The target, a transcriptional regulator from Serratia: MKALIGVMPEELIRKRILAIAKGEYQPQEREPKVWFTSMIALAQVLSNENIALLRLIDTARPETISQLAELSGRQVSNLSTTLKTLSGHGLVALEKQGRSVKPRALFTDFEIIVDQKLNARFSAA

The starting design, a 72-residue minibinder: SAKKIAKRIAELLKEGELSPETVMRVAFRVLKGLAEDVSDEEIEIFKALYKLLKKDKEFREELKVVEEIENQ

Predicted starting complex, target first:
């Protein structure tokens, strides 16, 4: 499953949201819905380690965070923090299963878009 | 009005036209004074939106996760 992710300065992301809400702009079908403010911000979330973790979740299909800890060799506390971060960016679903949580990778592949024309559209707003 | 635009943003979130994660991060950062070059109009809109999201059962829990991430 491939995610389409955009990178755009924060001020322009705000103006895009407002333009859509005001009916002044309609997003195109292949336009990203998830936006990061910079390549650095994106890299802190989509590190090689976190991408490998997403692929491990998708292939091994662990039933719990504890199983994922065993598979990855990571401590549960570190995984919990990482999974919350990934969930907060829409990359992982955390499904309650009684007392445990089952992680599910929503994406394992990524297309990163930096679009100068799109940025220019919102710069004068 | 700011409330009208904020309600429209909330509708777009429910329709899947805007990413909850992106919008919630933007709103939180505006309200906490972490964003730069924010107009008075933007402040009013995102303030109204934040209040709507906190009261909505669908979005309230996701907003807490975003807040925890931004506070780290």
């Amino acid at each position: 499953m491939k995610a389409l992710i955009g990178v755009m300065p924060e001020e322009l992301i705000r103006k895009r949201i407002l333009a859509i809400a005001k009916g002044e702009y309609q997003p195109q079908e292949r336009e990203p819905k998830v936006w990061f403010t910079s390549m650095i911000a994106l890299a802190q979330v989509l590190s090689n380690e976190n991408i490998a973790l997403l692929r491990l979740i998708d292939t091994a299909r662990p039933e719990t965070i504890s199983q994922l800890a065993e598979l990855s060799g990571r401590q549960v506390s570190n995984l919990s923090t990482t999974l919350k971060t990934l969930s907060g960016h829409g990359l992982v679903a955390l499904e309650k299963q009684g007392r445990s949580v089952k992680p599910r990778a929503l994406f394992t592949d990524f297309e990163i878009i930096v679009d100068q024309k799109l940025n220019a559209r919102f710069s004068a707003a | 009005s700011a409330k009208k635009i904020a309600k429209r943003i909330a509708e777009l979130l429910k329709e899947g036209e805007l990413s909850p994660e992106t919008v919630m991060r933007v709103a939180f950062r505006v309200l906490k004074g972490l964003a730069e070059d924010v107009s008075d109009e933007e402040i009013e809109i995102f303030k109204a939106l934040y209040k709507l999201l906190k009261k909505d059962k669908e979005f309230r829990e996701e907003l807490k996760v975003v807040e925890e991430i931004e506070n780290q």

The site centered on a target helix running from Glu10 to Lys22, together with a strand and loop around Lys33 to Trp35 and a helical patch from Lys84 to His89. The binder met these surfaces with four helices and the loops between them. All structures and binding outcomes described here came from computation, not experiment.

The first variant, I69V in binder helix 4, was predicted to help binding. Ile69 had rested against target Thr85 and Gly88. The smaller valine touched Lys84 and Thr85 instead, and binder Glu68 gained packing with Lys84. Removing a methyl group may have let the helix settle more comfortably. I69V was carried forward.

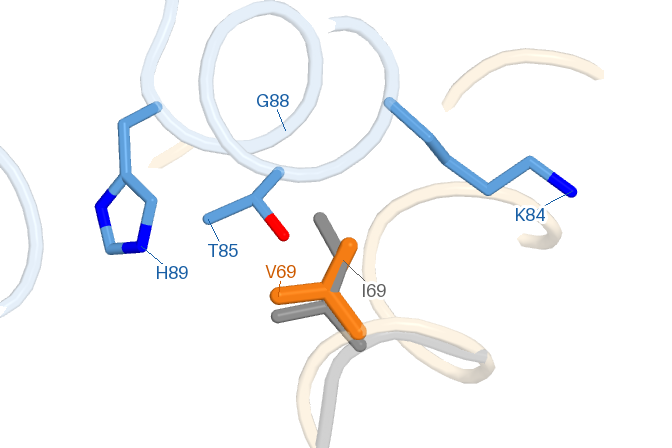
I69V beside target Lys84, Thr85, Gly88 and His89, with the old side chain gray, the new one orange and the target's residues blue. Here and below, any dashes link polar atoms that lie close in one sampled model; only those that persist from model to model count as bonds in the text.

Under T22W, in helix 2, predicted affinity fell below that of the best design so far. Thr22 had lain against target Trp35 and hydrogen-bonded to its backbone. Tryptophan kept both interactions and reached target Ile13 and Thr37, with small gains elsewhere. However, binder Gly16 lost its backbone hydrogen bond to target Lys33, and binder Ser19 left Lys33 and Val34. The bulky ring probably displaced that loop, and it was not kept.

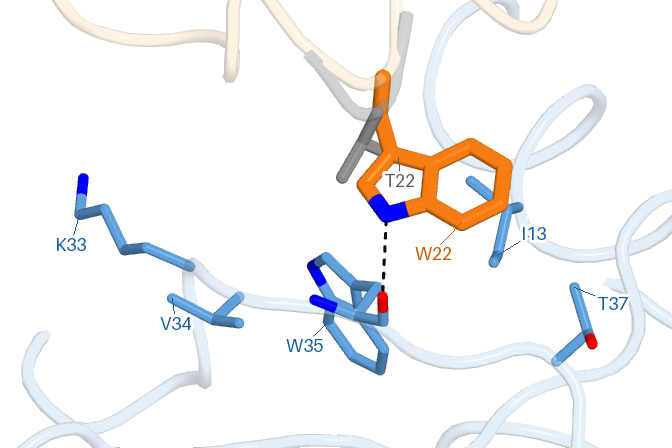
T22W with target Ile13, Lys33, Val34, Trp35 and Thr37.

The S19Q variant was modelled to bind more tightly than the best design so far. Like serine, glutamine at this loop position touched target Lys33 and Val34, but it also hydrogen-bonded to the backbone of target His89. Its longer reach seemed to tie two parts of the site together. S19Q joined I69V as the basis for further variants.

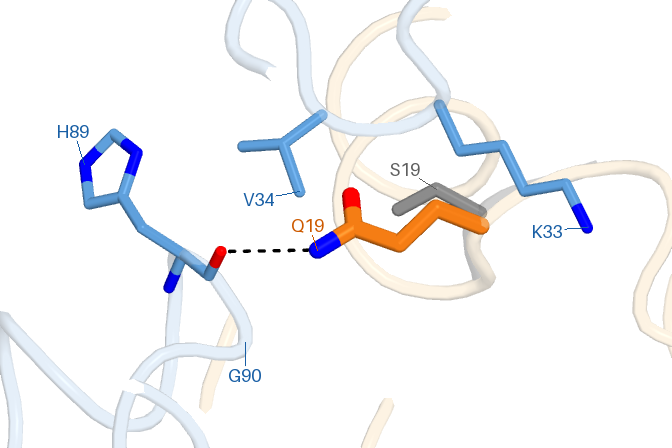
S19Q with target Lys33, Val34, His89 and Gly90.

V65I, in helix 4, brought no change in predicted binding. Both side chains leaned on target Ser87, and the extra methyl group found no new partner. Valine stayed.

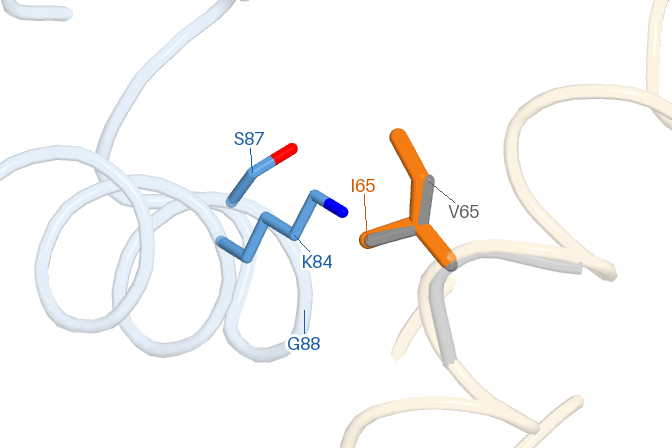
V65I near target Lys84, Ser87 and Gly88.

E68Q, in the same helix, appeared neutral in the model. Glutamate had offered target Lys84 packing and a salt bridge, whereas glutamine offered a hydrogen bond. The charge seemed dispensable, but removing it gave no reason to switch.

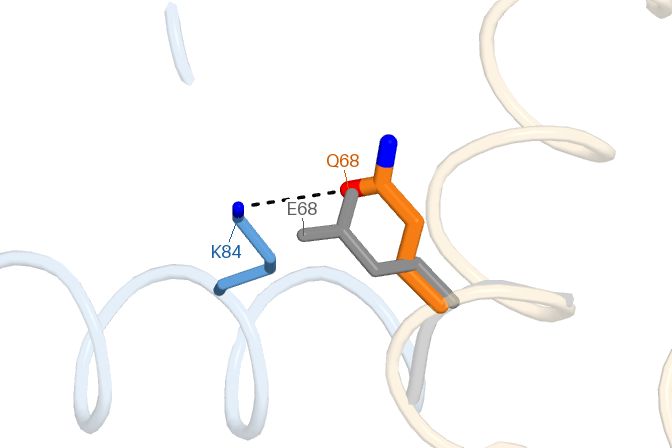
E68Q and target Lys84.

With T22L, computed affinity dropped sharply. Leucine touched target Ile13 and Trp35 but could not supply threonine's hydrogen bond to the Trp35 backbone. Binder Gly16 and Gln19 also lost hold of target Lys33, and Gln19 lost its bond to His89. Both larger residues at position 22 had thus disturbed the same loop, and leucine's missing hydrogen bond may have added to the cost. Threonine was retained.

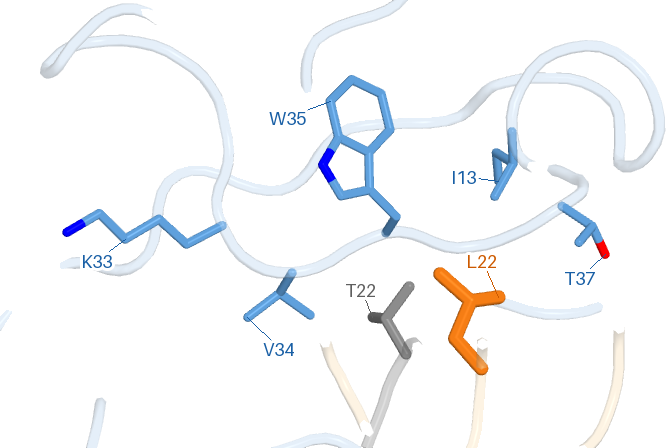
T22L with target Ile13, Lys33, Val34, Trp35 and Thr37.

The D37N variant was expected to bind about as tightly as the best design so far. Asp37, in the loop between helices 2 and 3, had sat near the like charge of target Glu11. Asparagine replaced that pairing with a hydrogen bond and packing, while keeping the backbone bond to target Arg14. The more attractive chemistry brought no clear gain and was not adopted.

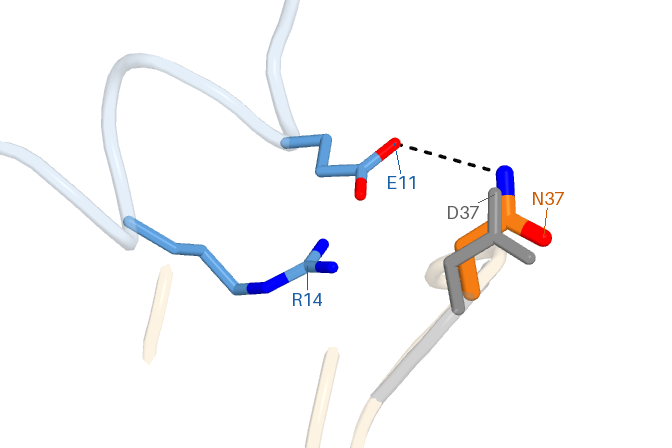
D37N with target Glu11 and Arg14.

L12F, in helix 1, made no predicted difference to binding. Phenylalanine covered target Ile20 and Ala21 as leucine had, suggesting that either hydrophobic shape suited this patch. Leucine remained.

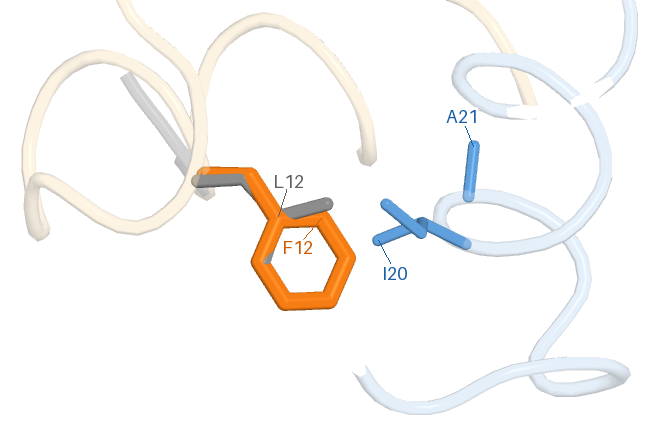
L12F against target Ile20 and Ala21.

E68V looked neutral in the prediction. Valine gave up the salt bridge and packing with target Lys84 and made no lasting target contact. Glutamate stayed, although it apparently contributed little, as is common when water competes for a charged pair.

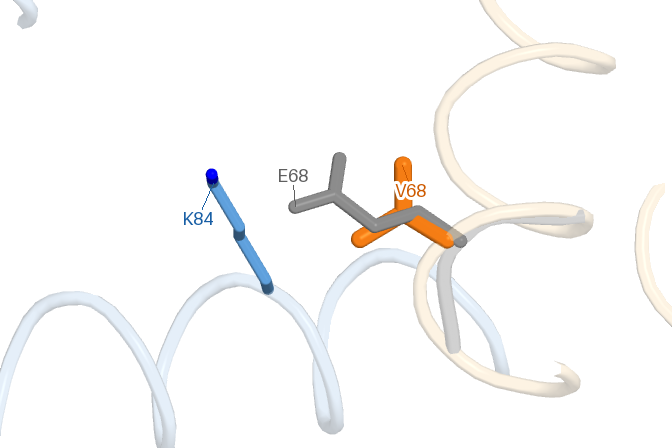
E68V and target Lys84.

Under R25N, in helix 2, modelled affinity moved downward. Arg25 had hydrogen-bonded to the backbone of target Gly88 and to His89, and had also lain against that histidine. Asparagine held no steady contact with the target. It was polar but presumably too short to span the gap, so arginine was kept.

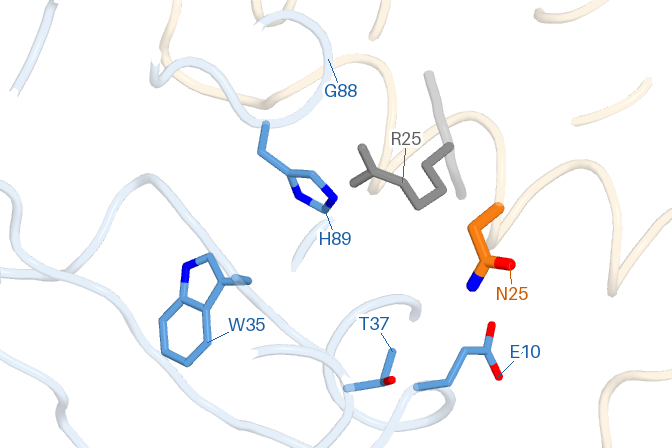
R25N with target Glu10, Trp35, Thr37, Gly88 and His89.

The R8L variant was predicted to match the best design so far. Arginine and leucine in this helix 1 position both touched target Ala21, a contact that needs nonpolar carbons rather than a charge. The substitution was set aside.

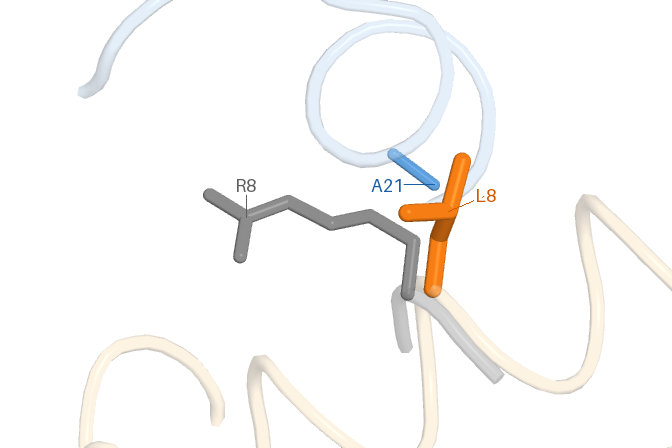
R8L beside target Ala21.

F46L, in helix 3, left computed binding essentially unchanged. Phe46 had contacted target Arg14 and Leu18. Leucine reached only Arg14, which binder Val38 now touched as well, perhaps offsetting the loss. Phenylalanine stayed.

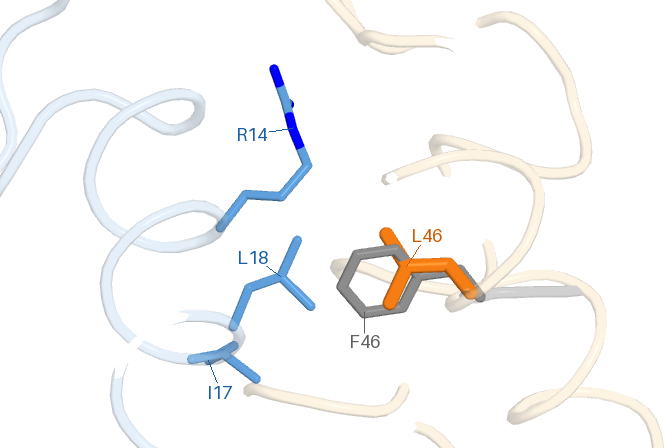
F46L with target Arg14, Ile17 and Leu18.

E41A, also in helix 3, seemed to have no effect on predicted binding. Alanine removed the salt bridge to target Lys22 and put nothing in its place, so this charge pair too appeared expendable. The substitution was not carried forward.

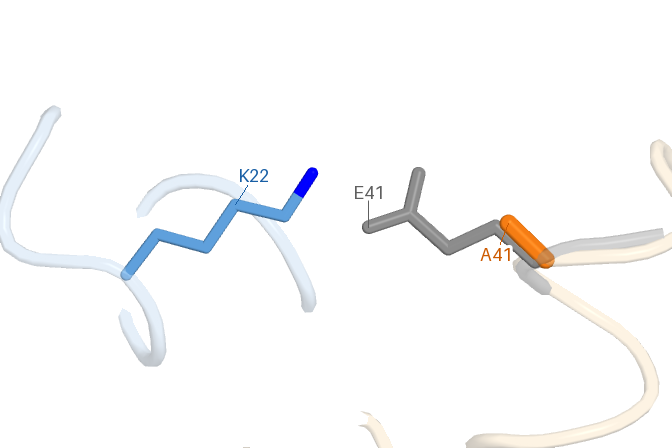
E41A and target Lys22.

With E68D, expected affinity did not move. The shorter aspartate preserved both the packing and the salt bridge with target Lys84. Position 68 had now tolerated acidic, neutral polar and hydrophobic side chains, and it remained glutamate.

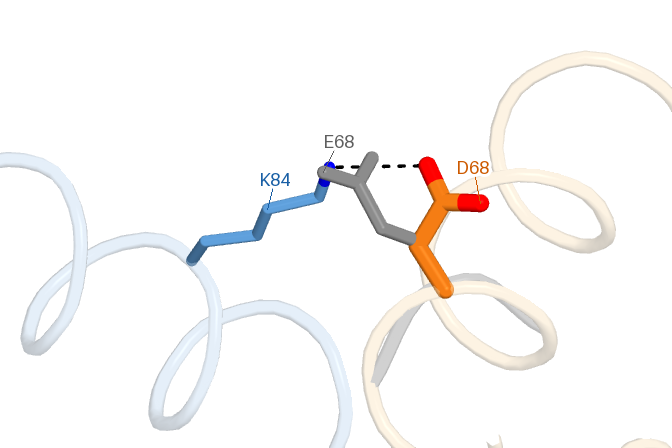
E68D and target Lys84.

The I5V variant, in helix 1, was modelled to bind about as well as the best design so far. Valine still reached target Lys22, so the shorter side chain seemed sufficient, though it offered no advantage and was left out.

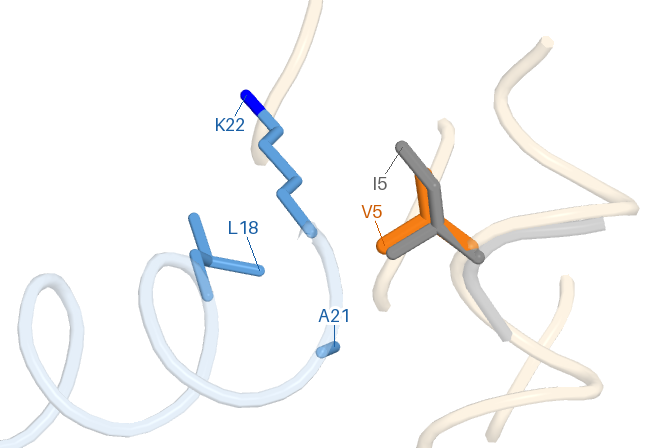
I5V near target Leu18, Ala21 and Lys22.

D37G gave a far worse predicted binder and was discarded. Glycine removed the like-charge pairing with target Glu11 and kept the backbone bond to Arg14. Farther away, binder Arg25 gained a bond to the target Trp35 backbone, while binder Gln19 lost its bond to target His89 and binder Glu41 its salt bridge to target Lys22. The local contacts did not explain so large a drop. Since asparagine had been tolerated, glycine's flexibility may have loosened the loop and shifted the binder.

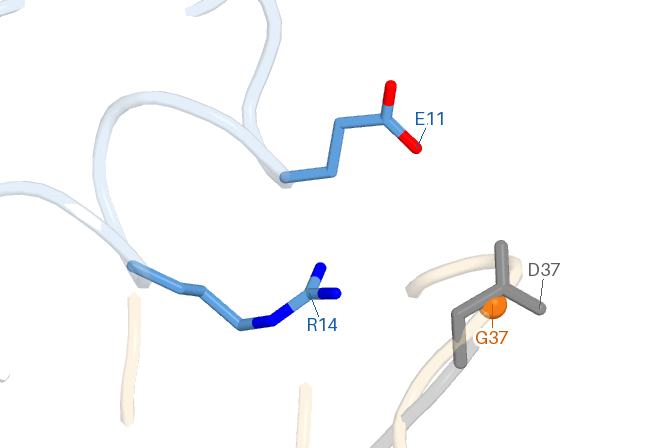
D37G with target Glu11 and Arg14.

F46W appeared neutral for computed binding. Tryptophan added target Ile17 to the contacts with Arg14 and Leu18, but binder Val23 lost Ile17 and binder Glu41 lost its salt bridge to target Lys22. The larger ring seemed to redistribute contacts without a net benefit, and it was not kept.

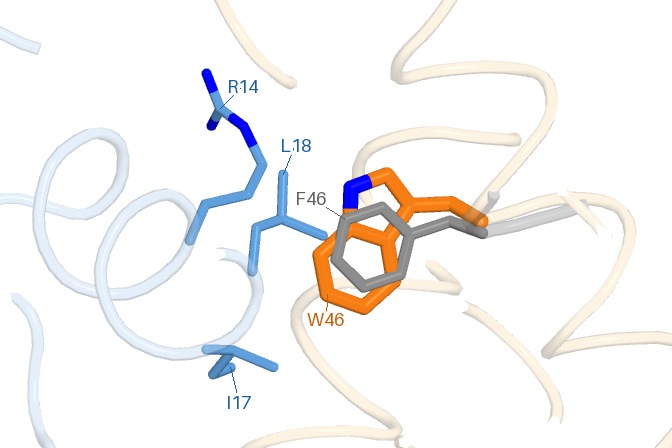
F46W with target Arg14, Ile17 and Leu18.

Under E15S, predicted affinity held steady. Neither glutamate nor serine at this helix 1 position kept contact with the target, consistent with a position outside the interface. Glutamate remained.

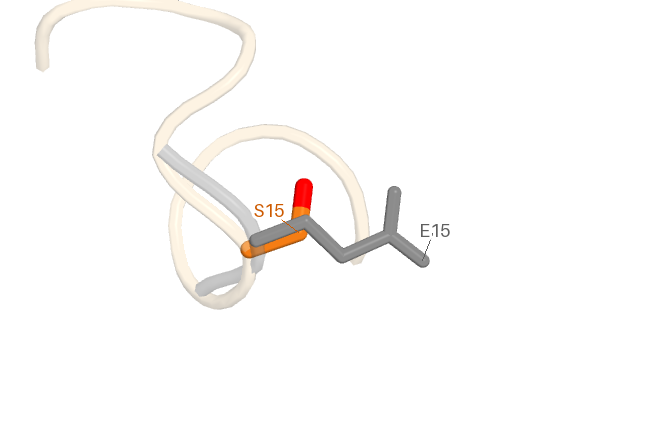
E15S, with no target residue close enough to be drawn.

The I9M variant was expected to bind about as tightly as the best design so far. In helix 1, methionine kept isoleucine's contacts with target Ile17 and Ala21 and extended to target Leu18, while the binder's own Leu18 came against target Ile20. The additional contacts brought no clear benefit, and isoleucine stayed.

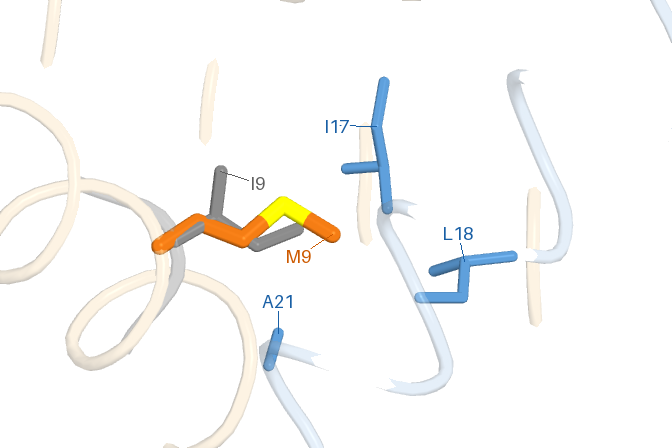
I9M with target Ile17, Leu18 and Ala21.

The best design overall carried I69V and S19Q. It was predicted to bind far better than the starting design, with a confidently modelled interface.

Its sequence: SAKKIAKRIAELLKEGELQPETVMRVAFRVLKGLAEDVSDEEIEIFKALYKLLKKDKEFREELKVVEEVENQ

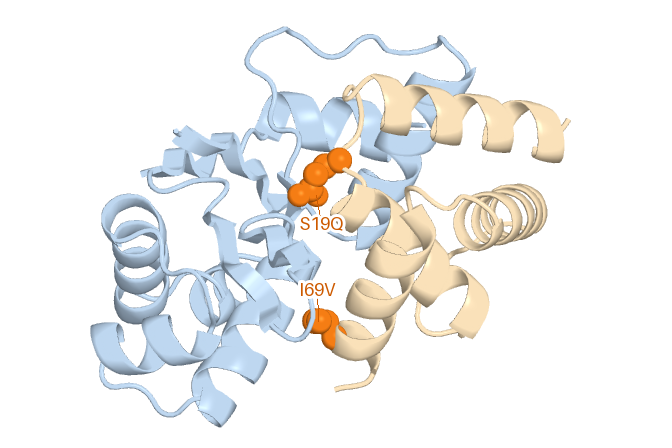
The final complex, with the target pale blue, the binder pale orange and the side chains that differ from the start as orange spheres.

The predictions favored a binder that held the target's Lys33 to Trp35 segment and its Gly88 and His89 patch together. That called for a small hydrogen-bonding threonine at binder position 22, a glutamine at 19 long enough to reach the His89 backbone, and an arginine at 25 to engage Gly88 and His89. At position 69, valine suited target Lys84 and Thr85 better than isoleucine did.

Along the target helix, binder positions 5, 8, 9, 12 and 46 provided mostly nonpolar contact and accepted the hydrophobic alternatives tried, without any predicted reward for added bulk. Binder Val23, Val26 and Ile45 also covered this helix, and binder Arg29 and Glu42 paired with target Glu10 and Arg14, but none of these was varied. The salt bridges from binder positions 41 and 68 were individually dispensable. The predictions argued against a large side chain at 22, a short one such as asparagine at 25, and glycine at 37, where aspartate or asparagine served about equally well.